A protein's exposed strands pose a mixed chemical problem: greasy side chains, polar groups and backbone lie close together, and a binder must compensate for the water it displaces from them. Here the strands belonged to a DUF2442 domain-containing protein from Bacillota, and the binder was an antibody Fv. All structures and outcomes below were computed, and none was checked in the lab.

Target sequence: MAKISYVATCADPEGGTLGTLLDIHFHNGQVLLLSLKSKQDDPDFLRLYRNGKLSFPETDGEGIYWRDGPRLSLSEVMEMARET

Starting design: VH: QVQLVQSGAEVKKPGASVKVSCKASGYTNTYALIHWVRQAPGQGLEWMGTIFVELGYPNYAQKFQGRVSMTRDTSTSTVYMELSSLRYEDTAVYYCARVELDKLGDMFVLSRESSFYWGQGTLVTVSS VL: QSVLTQPASVSGSPGQSITISCTGTSSDIGRYPNISWYQQHPGKAPKLMIYEVDQRPSGVSSRFSGSKSGNTASLTISGLQAEDEADYYCFSYIGIFDNVFGGGTKLTVL

The two are predicted to dock like this:
Amino acid sequence: MAKISYVATCADPEGGTLGTLLDIHFHNGQVLLLSLKSKQDDPDFLRLYRNGKLSFPETDGEGIYWRDGPRLSLSEVMEMARET
Amino acid sequence: QVQLVQSGAEVKKPGASVKVSCKASGYTNTYALIHWVRQAPGQGLEWMGTIFVELGYPNYAQKFQGRVSMTRDTSTSTVYMELSSLRYEDTAVYYCARVELDKLGDMFVLSRESSFYWGQGTLVTVSS
Amino acid sequence: QSVLTQPASVSGSPGQSITISCTGTSSDIGRYPNISWYQQHPGKAPKLMIYEVDQRPSGVSSRFSGSKSGNTASLTISGLQAEDEADYYCFSYIGIFDNVFGGGTKLTVL
Repeated sequence: MAKISYVATCADPEGGTLGTLLDIHFHNGQVLLLSLKSKQDDPDFLRLYRNGKLSFPETDGEGIYWRDGPRLSLSEVMEMARET
Repeated sequence: QVQLVQSGAEVKKPGASVKVSCKASGYTNTYALIHWVRQAPGQGLEWMGTIFVELGYPNYAQKFQGRVSMTRDTSTSTVYMELSSLRYEDTAVYYCARVELDKLGDMFVLSRESSFYWGQGTLVTVSS
Repeated sequence: QSVLTQPASVSGSPGQSITISCTGTSSDIGRYPNISWYQQHPGKAPKLMIYEVDQRPSGVSSRFSGSKSGNTASLTISGLQAEDEADYYCFSYIGIFDNVFGGGTKLTVL
């Protein structure tokens, strides 16, 4: 699996409370659009949403994280993508 | 062949809003982006934002965040760009441009020979 | 945010070659993996001339070529012709939704 190059966010009209998609770019040029809808009841993600920080994900190449917040491993990202 | 036809020229007063349409036809790819790009008289091209047509997901340039809205109507193959709180410096030709994507499993990739298909442009003039 | 810098103008004589540069302001040029070049004649929509740094779309003359070195992309036009007189823009996406145009270069054919 190629490593994550960077991640951005955009609106998810069907994304429930969090209303957010991750726009995940890999070093091989592929892109995964991942809804955060499955996290709409997760307290850590709700805190990010309330504090206006959900739009600032970061990556270390192996996952996606928020400063002082949750982390999604690449395995979790791919599992979430299959469920949608 | 792919064609993009935009709505006609508009004259607006400062503080008003404008909504420009862009109708696509002749395409075969299911997945596409529509970029909105404007050009003020004598100036360069300025990217305003992008909408992923099939899912309706927009992303806006920071300069326009809060003033621009991009939407689509899949039943008519039409996308819209609305710019509010118009100022004199918003006078420009507004273009839509279509870029096609390939889907590989759960991933997307720009086609290797991506052709940008441009609309004809819509002149929006902001004057008193 | 990201900025692509181009010279304001370049000029050349018929038959000569010219090069237009496009430089990123970030040292991480990996943020601009897919540089494209657009030609625009007055009153017309832009036309794609080069994509993915150095690829030509069907129907674009082999006189147009692209390259990238470090954080600078280049468009080279050989055998200049009068109809090449136009504005030229580099363009990059750094994400499917995150895009930037260069400031544009006016090419004059003398």

Binder residues are labelled VH or VL and numbered sequentially along each chain. Each candidate was made from, and compared with, the best design so far.

## Candidate 1: VL Gly95→Arg

VL Gly95, in CDR-L3, only grazed the target's Tyr6 and His25. After the change to Arg, the binder was predicted to lose affinity. No reliable pose emerged, but there may have been too little room for a long side chain.

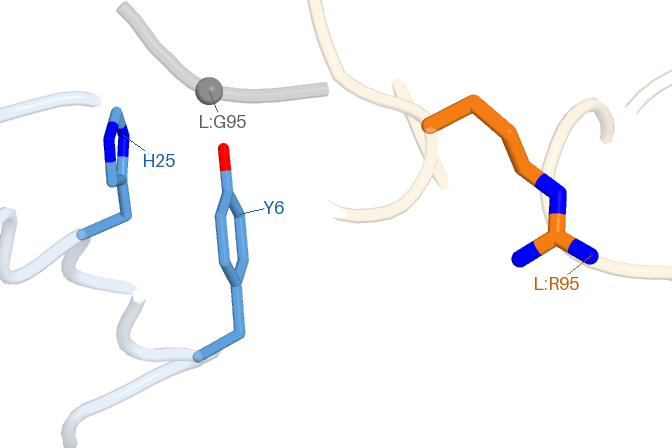
VL Gly95→Arg overlaid on the earlier pose, with the old residue gray, the new one orange, and target Tyr6 and His25 blue. Dashes in these pictures mark polar contacts in a single prediction; the discussion ignores those that don't recur across predictions.

## Candidate 2: VH Tyr57→Ile

VH Tyr57, in CDR-H2, rested against target Asp12, Pro13 and Leu21. Ile was predicted to leave binding about the same, and was not kept. It lost Asp12 but still met Pro13 and Leu21, suggesting that these nonpolar contacts mattered more.

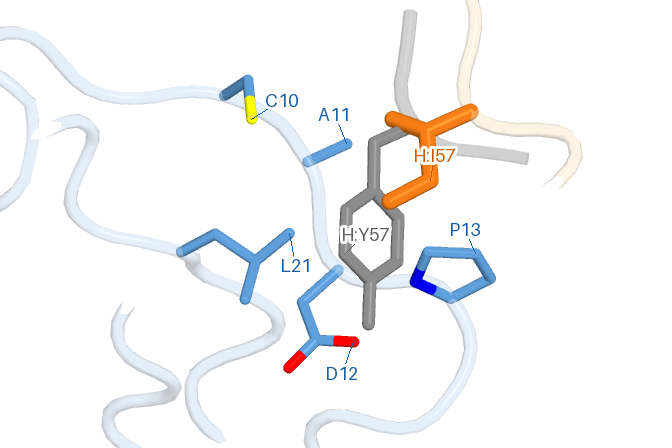
VH Tyr57→Ile with target Cys10, Asp12, Pro13 and Leu21.

## Candidate 3: VH Leu55→Val and Tyr57→Asn

This pair changed the same tyrosine along with VH Leu55, which had no lasting target contact. Together they reduced predicted binding, and the pose was uncertain. Small, polar Asn may have covered target Pro13 and Leu21 poorly, though neither change was tried alone.

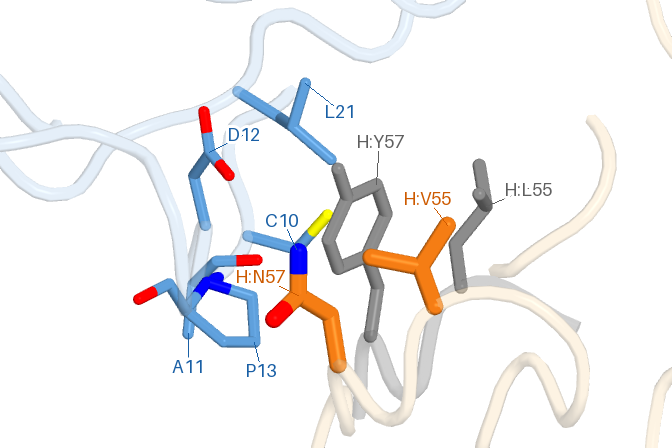
VH Leu55→Val and Tyr57→Asn overlaid on the earlier pose, with target Asp12, Pro13 and Leu21.

## Candidate 4: VL Phe97→Leu

VL Phe97, in CDR-L3, lay against target Cys10 and Asp23. The Leu variant's modelled grip was neither clearly tighter nor looser, so Phe stayed. Leu held Cys10 and let go of Asp23, while VL Tyr32 picked up target Tyr6. The aromatic ring seemed dispensable.

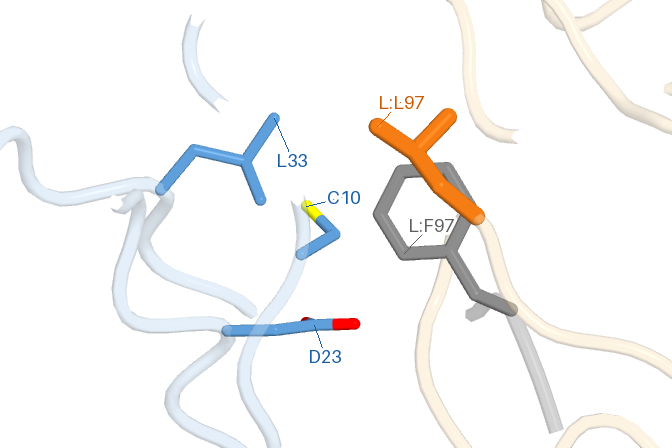
VL Phe97→Leu with target Cys10, Asp23 and Leu33.

## Candidate 5: VH Phe52→Leu and VL Gly95→Lys

VH Phe52, in CDR-H2, leaned on target Leu33, while VL Gly95 skimmed Tyr6 and His25. With both changes applied, binding was expected to weaken. No dependable pose was found. Lys, long and positive like Arg, may have fitted badly, but Leu could have contributed.

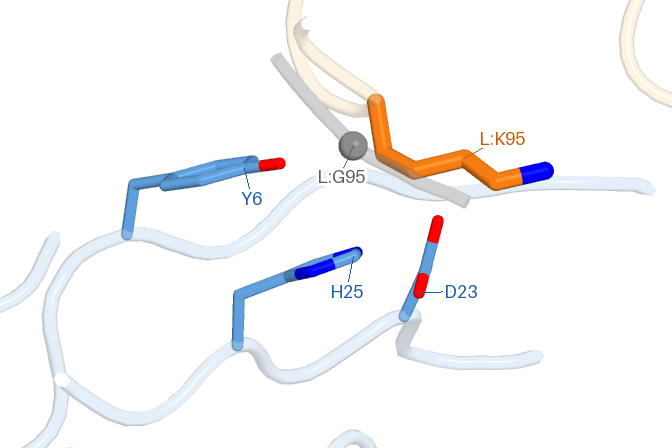
VL Gly95→Lys overlaid on the earlier pose, with target Tyr6, Asp23 and His25.

## Candidate 6: VH Phe52→Ile and Leu104→Thr

VH Phe52 covered target Leu33, and VH Leu104, in CDR-H3, brushed Gln30. The changes held computed affinity near baseline and were dropped. Ile scarcely reached Leu33 and Thr made no stable contact, so neither original contact appeared critical.

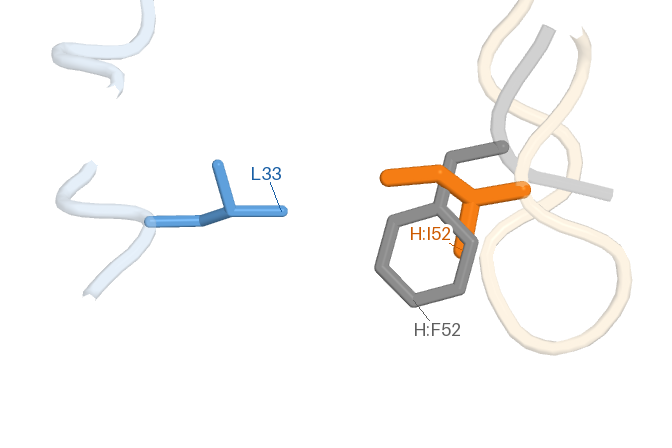
VH Phe52→Ile with target Leu33.

## Candidate 7: VL Ile96→Gln

VL Ile96, in CDR-L3, made a backbone hydrogen bond to target His25 and nestled against Val31 and Leu33. With Gln, the binder showed a predicted loss in affinity. Its pose was unresolved; perhaps the longer, flexible side chain gave up packing without placing its amide near a partner.

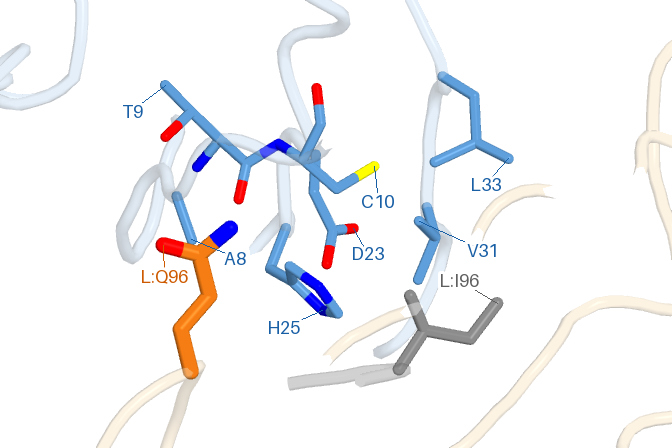
VL Ile96→Gln overlaid on the earlier pose, with target Asp23, His25, Val31 and Leu33.

## Candidate 8: VH Leu104→Phe and Phe108→Tyr

In CDR-H3, VH Leu104 lightly touched target Gln30, and VH Phe108 formed a backbone-to-backbone hydrogen bond with Val31. The pair was predicted to leave binding essentially unchanged, so the starting design still stood. Both contacts survived, consistent with a backbone bond that either aromatic residue could supply.

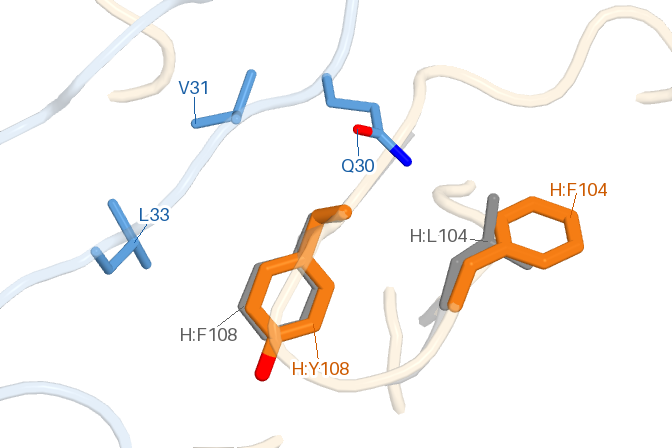
VH Leu104→Phe and Phe108→Tyr with target Gln30, Val31 and Leu33.

## Candidate 9: VH Asp106→Leu

VH Asp106, in CDR-H3, made only glancing contact with target Val31, Leu32 and Ala81. Leu greatly boosted predicted binding, giving a new best design so far. It settled against Ala81 and Arg82 on a target helix. A carboxylate is costly to strip of water, whereas Leu probably suited alanine's methyl group and arginine's hydrocarbon stem.

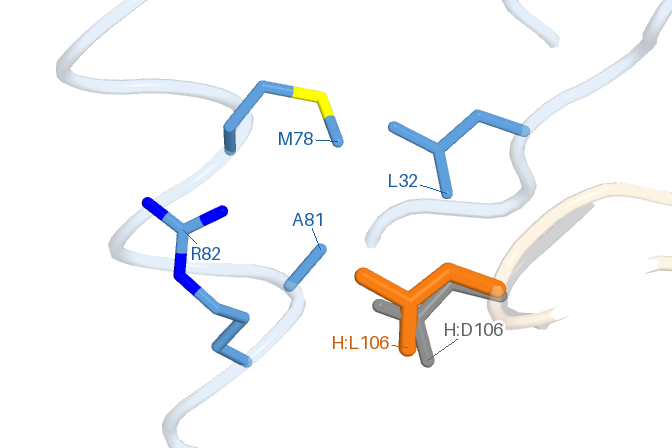
VH Asp106→Leu with target Leu32, Met78, Ala81 and Arg82.

## Candidate 10: VH Leu110→Pro

VH Leu110, in CDR-H3, had no persistent target contact. The Pro variant's modelled grip was far looser than before, with no trustworthy pose. Proline restricts the backbone and lacks an amide hydrogen, so it may have distorted the loop.

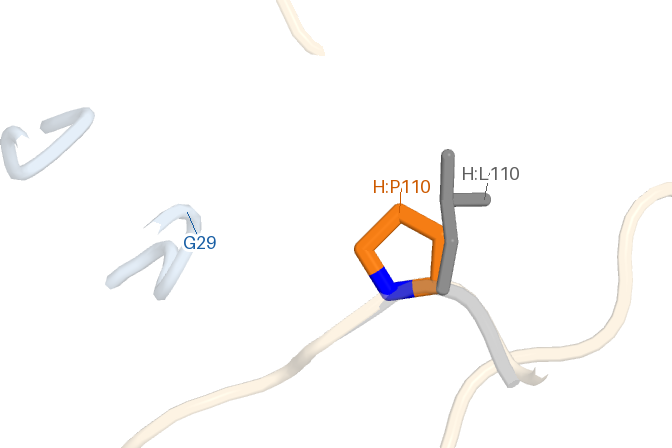
VH Leu110→Pro with target Gly29.

## Candidate 11: VH Ser114→Tyr

VH Ser114, further along CDR-H3, also lacked a regular target partner. With Tyr in place, binding was expected to stay much the same, and Ser was retained. The larger side chain found no partner either, probably because it sat too far away.

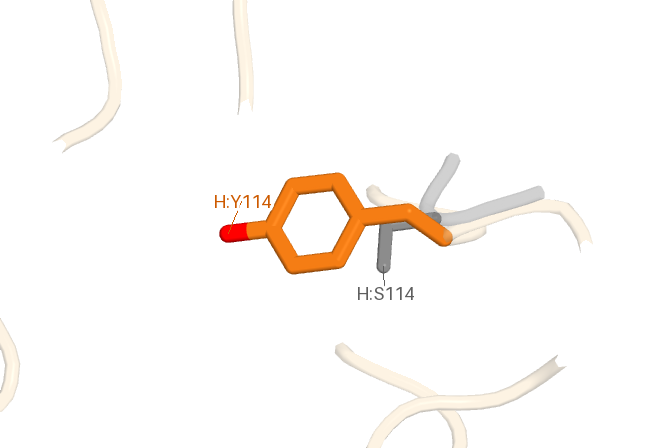
VH Ser114→Tyr, with no target residue close enough to draw.

## Candidate 12: VH Phe108→Asp

In the best design so far, VH Phe108 both hydrogen-bonded to target Val31 and pressed against Leu33. Asp sharply lowered computed affinity, and the binder could not be placed reliably. Since Tyr had been tolerated, the likely problem was trading a ring for a charge beside nonpolar residues.

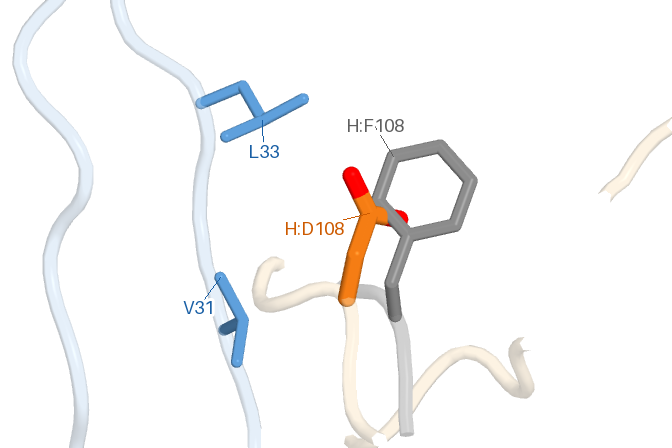
VH Phe108→Asp overlaid on the earlier pose, with target Val31 and Leu33.

## Candidate 13: VL Phe97→Leu and Asn99→Gly

VL Phe97 now touched target Cys10 and Leu33, while VL Asn99, also in CDR-L3, had no consistent contact. After both changes, the binder showed a predicted gain in affinity, and both were carried forward. Leu only grazed Cys10 and Asp23, and Gly stayed out of steady contact, so the contacts did not explain the gain. Leu alone had been neutral, which hints at a role for Gly, but that was in an earlier design.

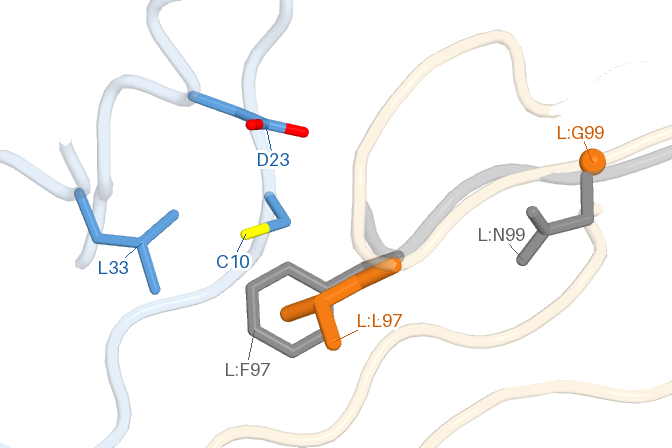
VL Phe97→Leu and Asn99→Gly with target Cys10, Asp23 and Leu33.

## Candidate 14: VL Ile96→Thr

VL Ile96 now made backbone hydrogen bonds to target Asp23 and His25, and sat against Asp23 and Val31. Thr was predicted to strengthen binding and was kept. It retained the backbone bond to Asp23 and added side-chain hydrogen bonds to Asp23 and His25, while VL Pro33 met target Tyr6. Unlike Gln, Thr is short and branched at the same carbon as Ile, which probably positioned its hydroxyl well.

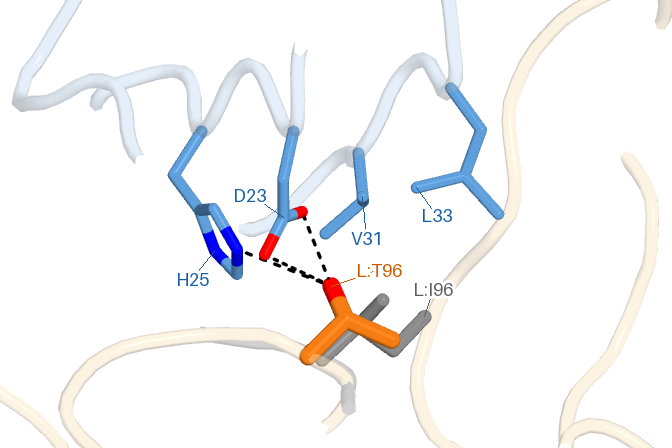
VL Ile96→Thr with target Asp23, His25, Val31 and Leu33.

## Candidate 15: VH Leu110→Pro

VH Leu110 still made no sustained target contact in the updated design. In this binder, Pro severely reduced predicted binding and was rejected. Again no convincing pose appeared, supporting the idea that proline disturbed CDR-H3.

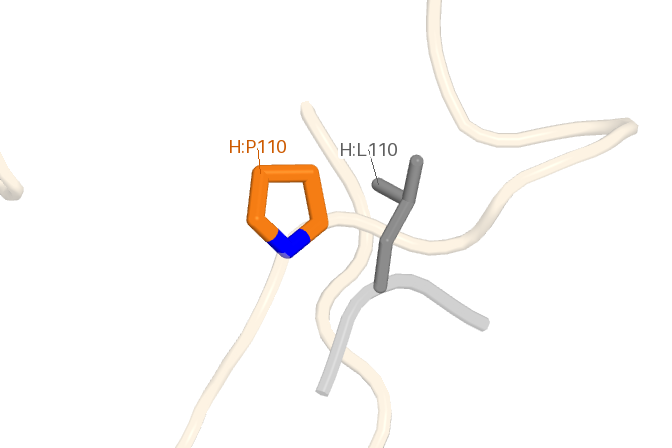
VH Leu110→Pro overlaid on the earlier pose, with no target residue close enough to draw.

## What this target wants

Candidate 14 was the best overall, combining VH Asp106→Leu with VL Ile96→Thr, Phe97→Leu and Asn99→Gly. It was predicted to bind far better than the starting design, with a confidently modelled interface.

Final design: VH: QVQLVQSGAEVKKPGASVKVSCKASGYTNTYALIHWVRQAPGQGLEWMGTIFVELGYPNYAQKFQGRVSMTRDTSTSTVYMELSSLRYEDTAVYYCARVELDKLGLMFVLSRESSFYWGQGTLVTVSS VL: QSVLTQPASVSGSPGQSITISCTGTSSDIGRYPNISWYQQHPGKAPKLMIYEVDQRPSGVSSRFSGSKSGNTASLTISGLQAEDEADYYCFSYIGTLDGVFGGGTKLTVL

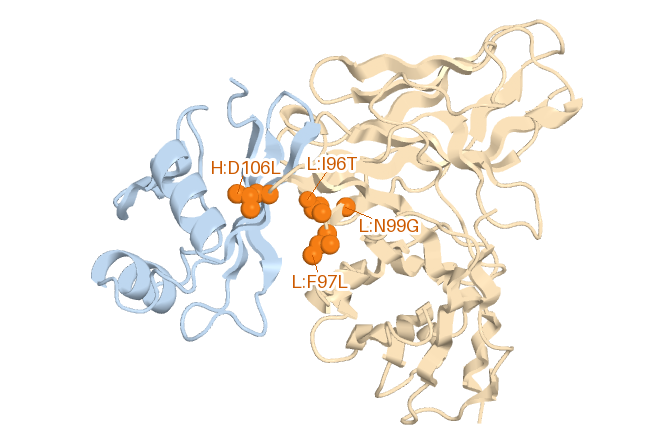
The final complex, with the target pale blue, the binder pale orange, and side chains that differ from the start as orange spheres.

The predictions favored a hydrophobic stretch in CDR-H3: VH Leu106 against target Ala81 and Arg82, VH Met107 (never varied) against Phe26, Gln30, Leu32 and Met78, and an aromatic residue at VH 108 pairing its backbone with Val31. In CDR-L3 they favored a compact hydrogen bonder, VL Thr96, facing target Asp23 and His25, along with VL Leu97 on target Cys10, paired with VL Gly99.

Around this core, VH 52 met target Leu33 and VH 57 met Pro13 and Leu21, and both accepted Ile in place of a ring. VH Asn59 touched target Cys10, while VL Tyr32 and Pro33 covered target Tyr6.

The predictions argued against Asp at VH 106 or 108, Gln at VL 96 and Pro at VH 110. They also disfavored long, positive side chains at VL 95 and, less certainly, Asn at VH 57.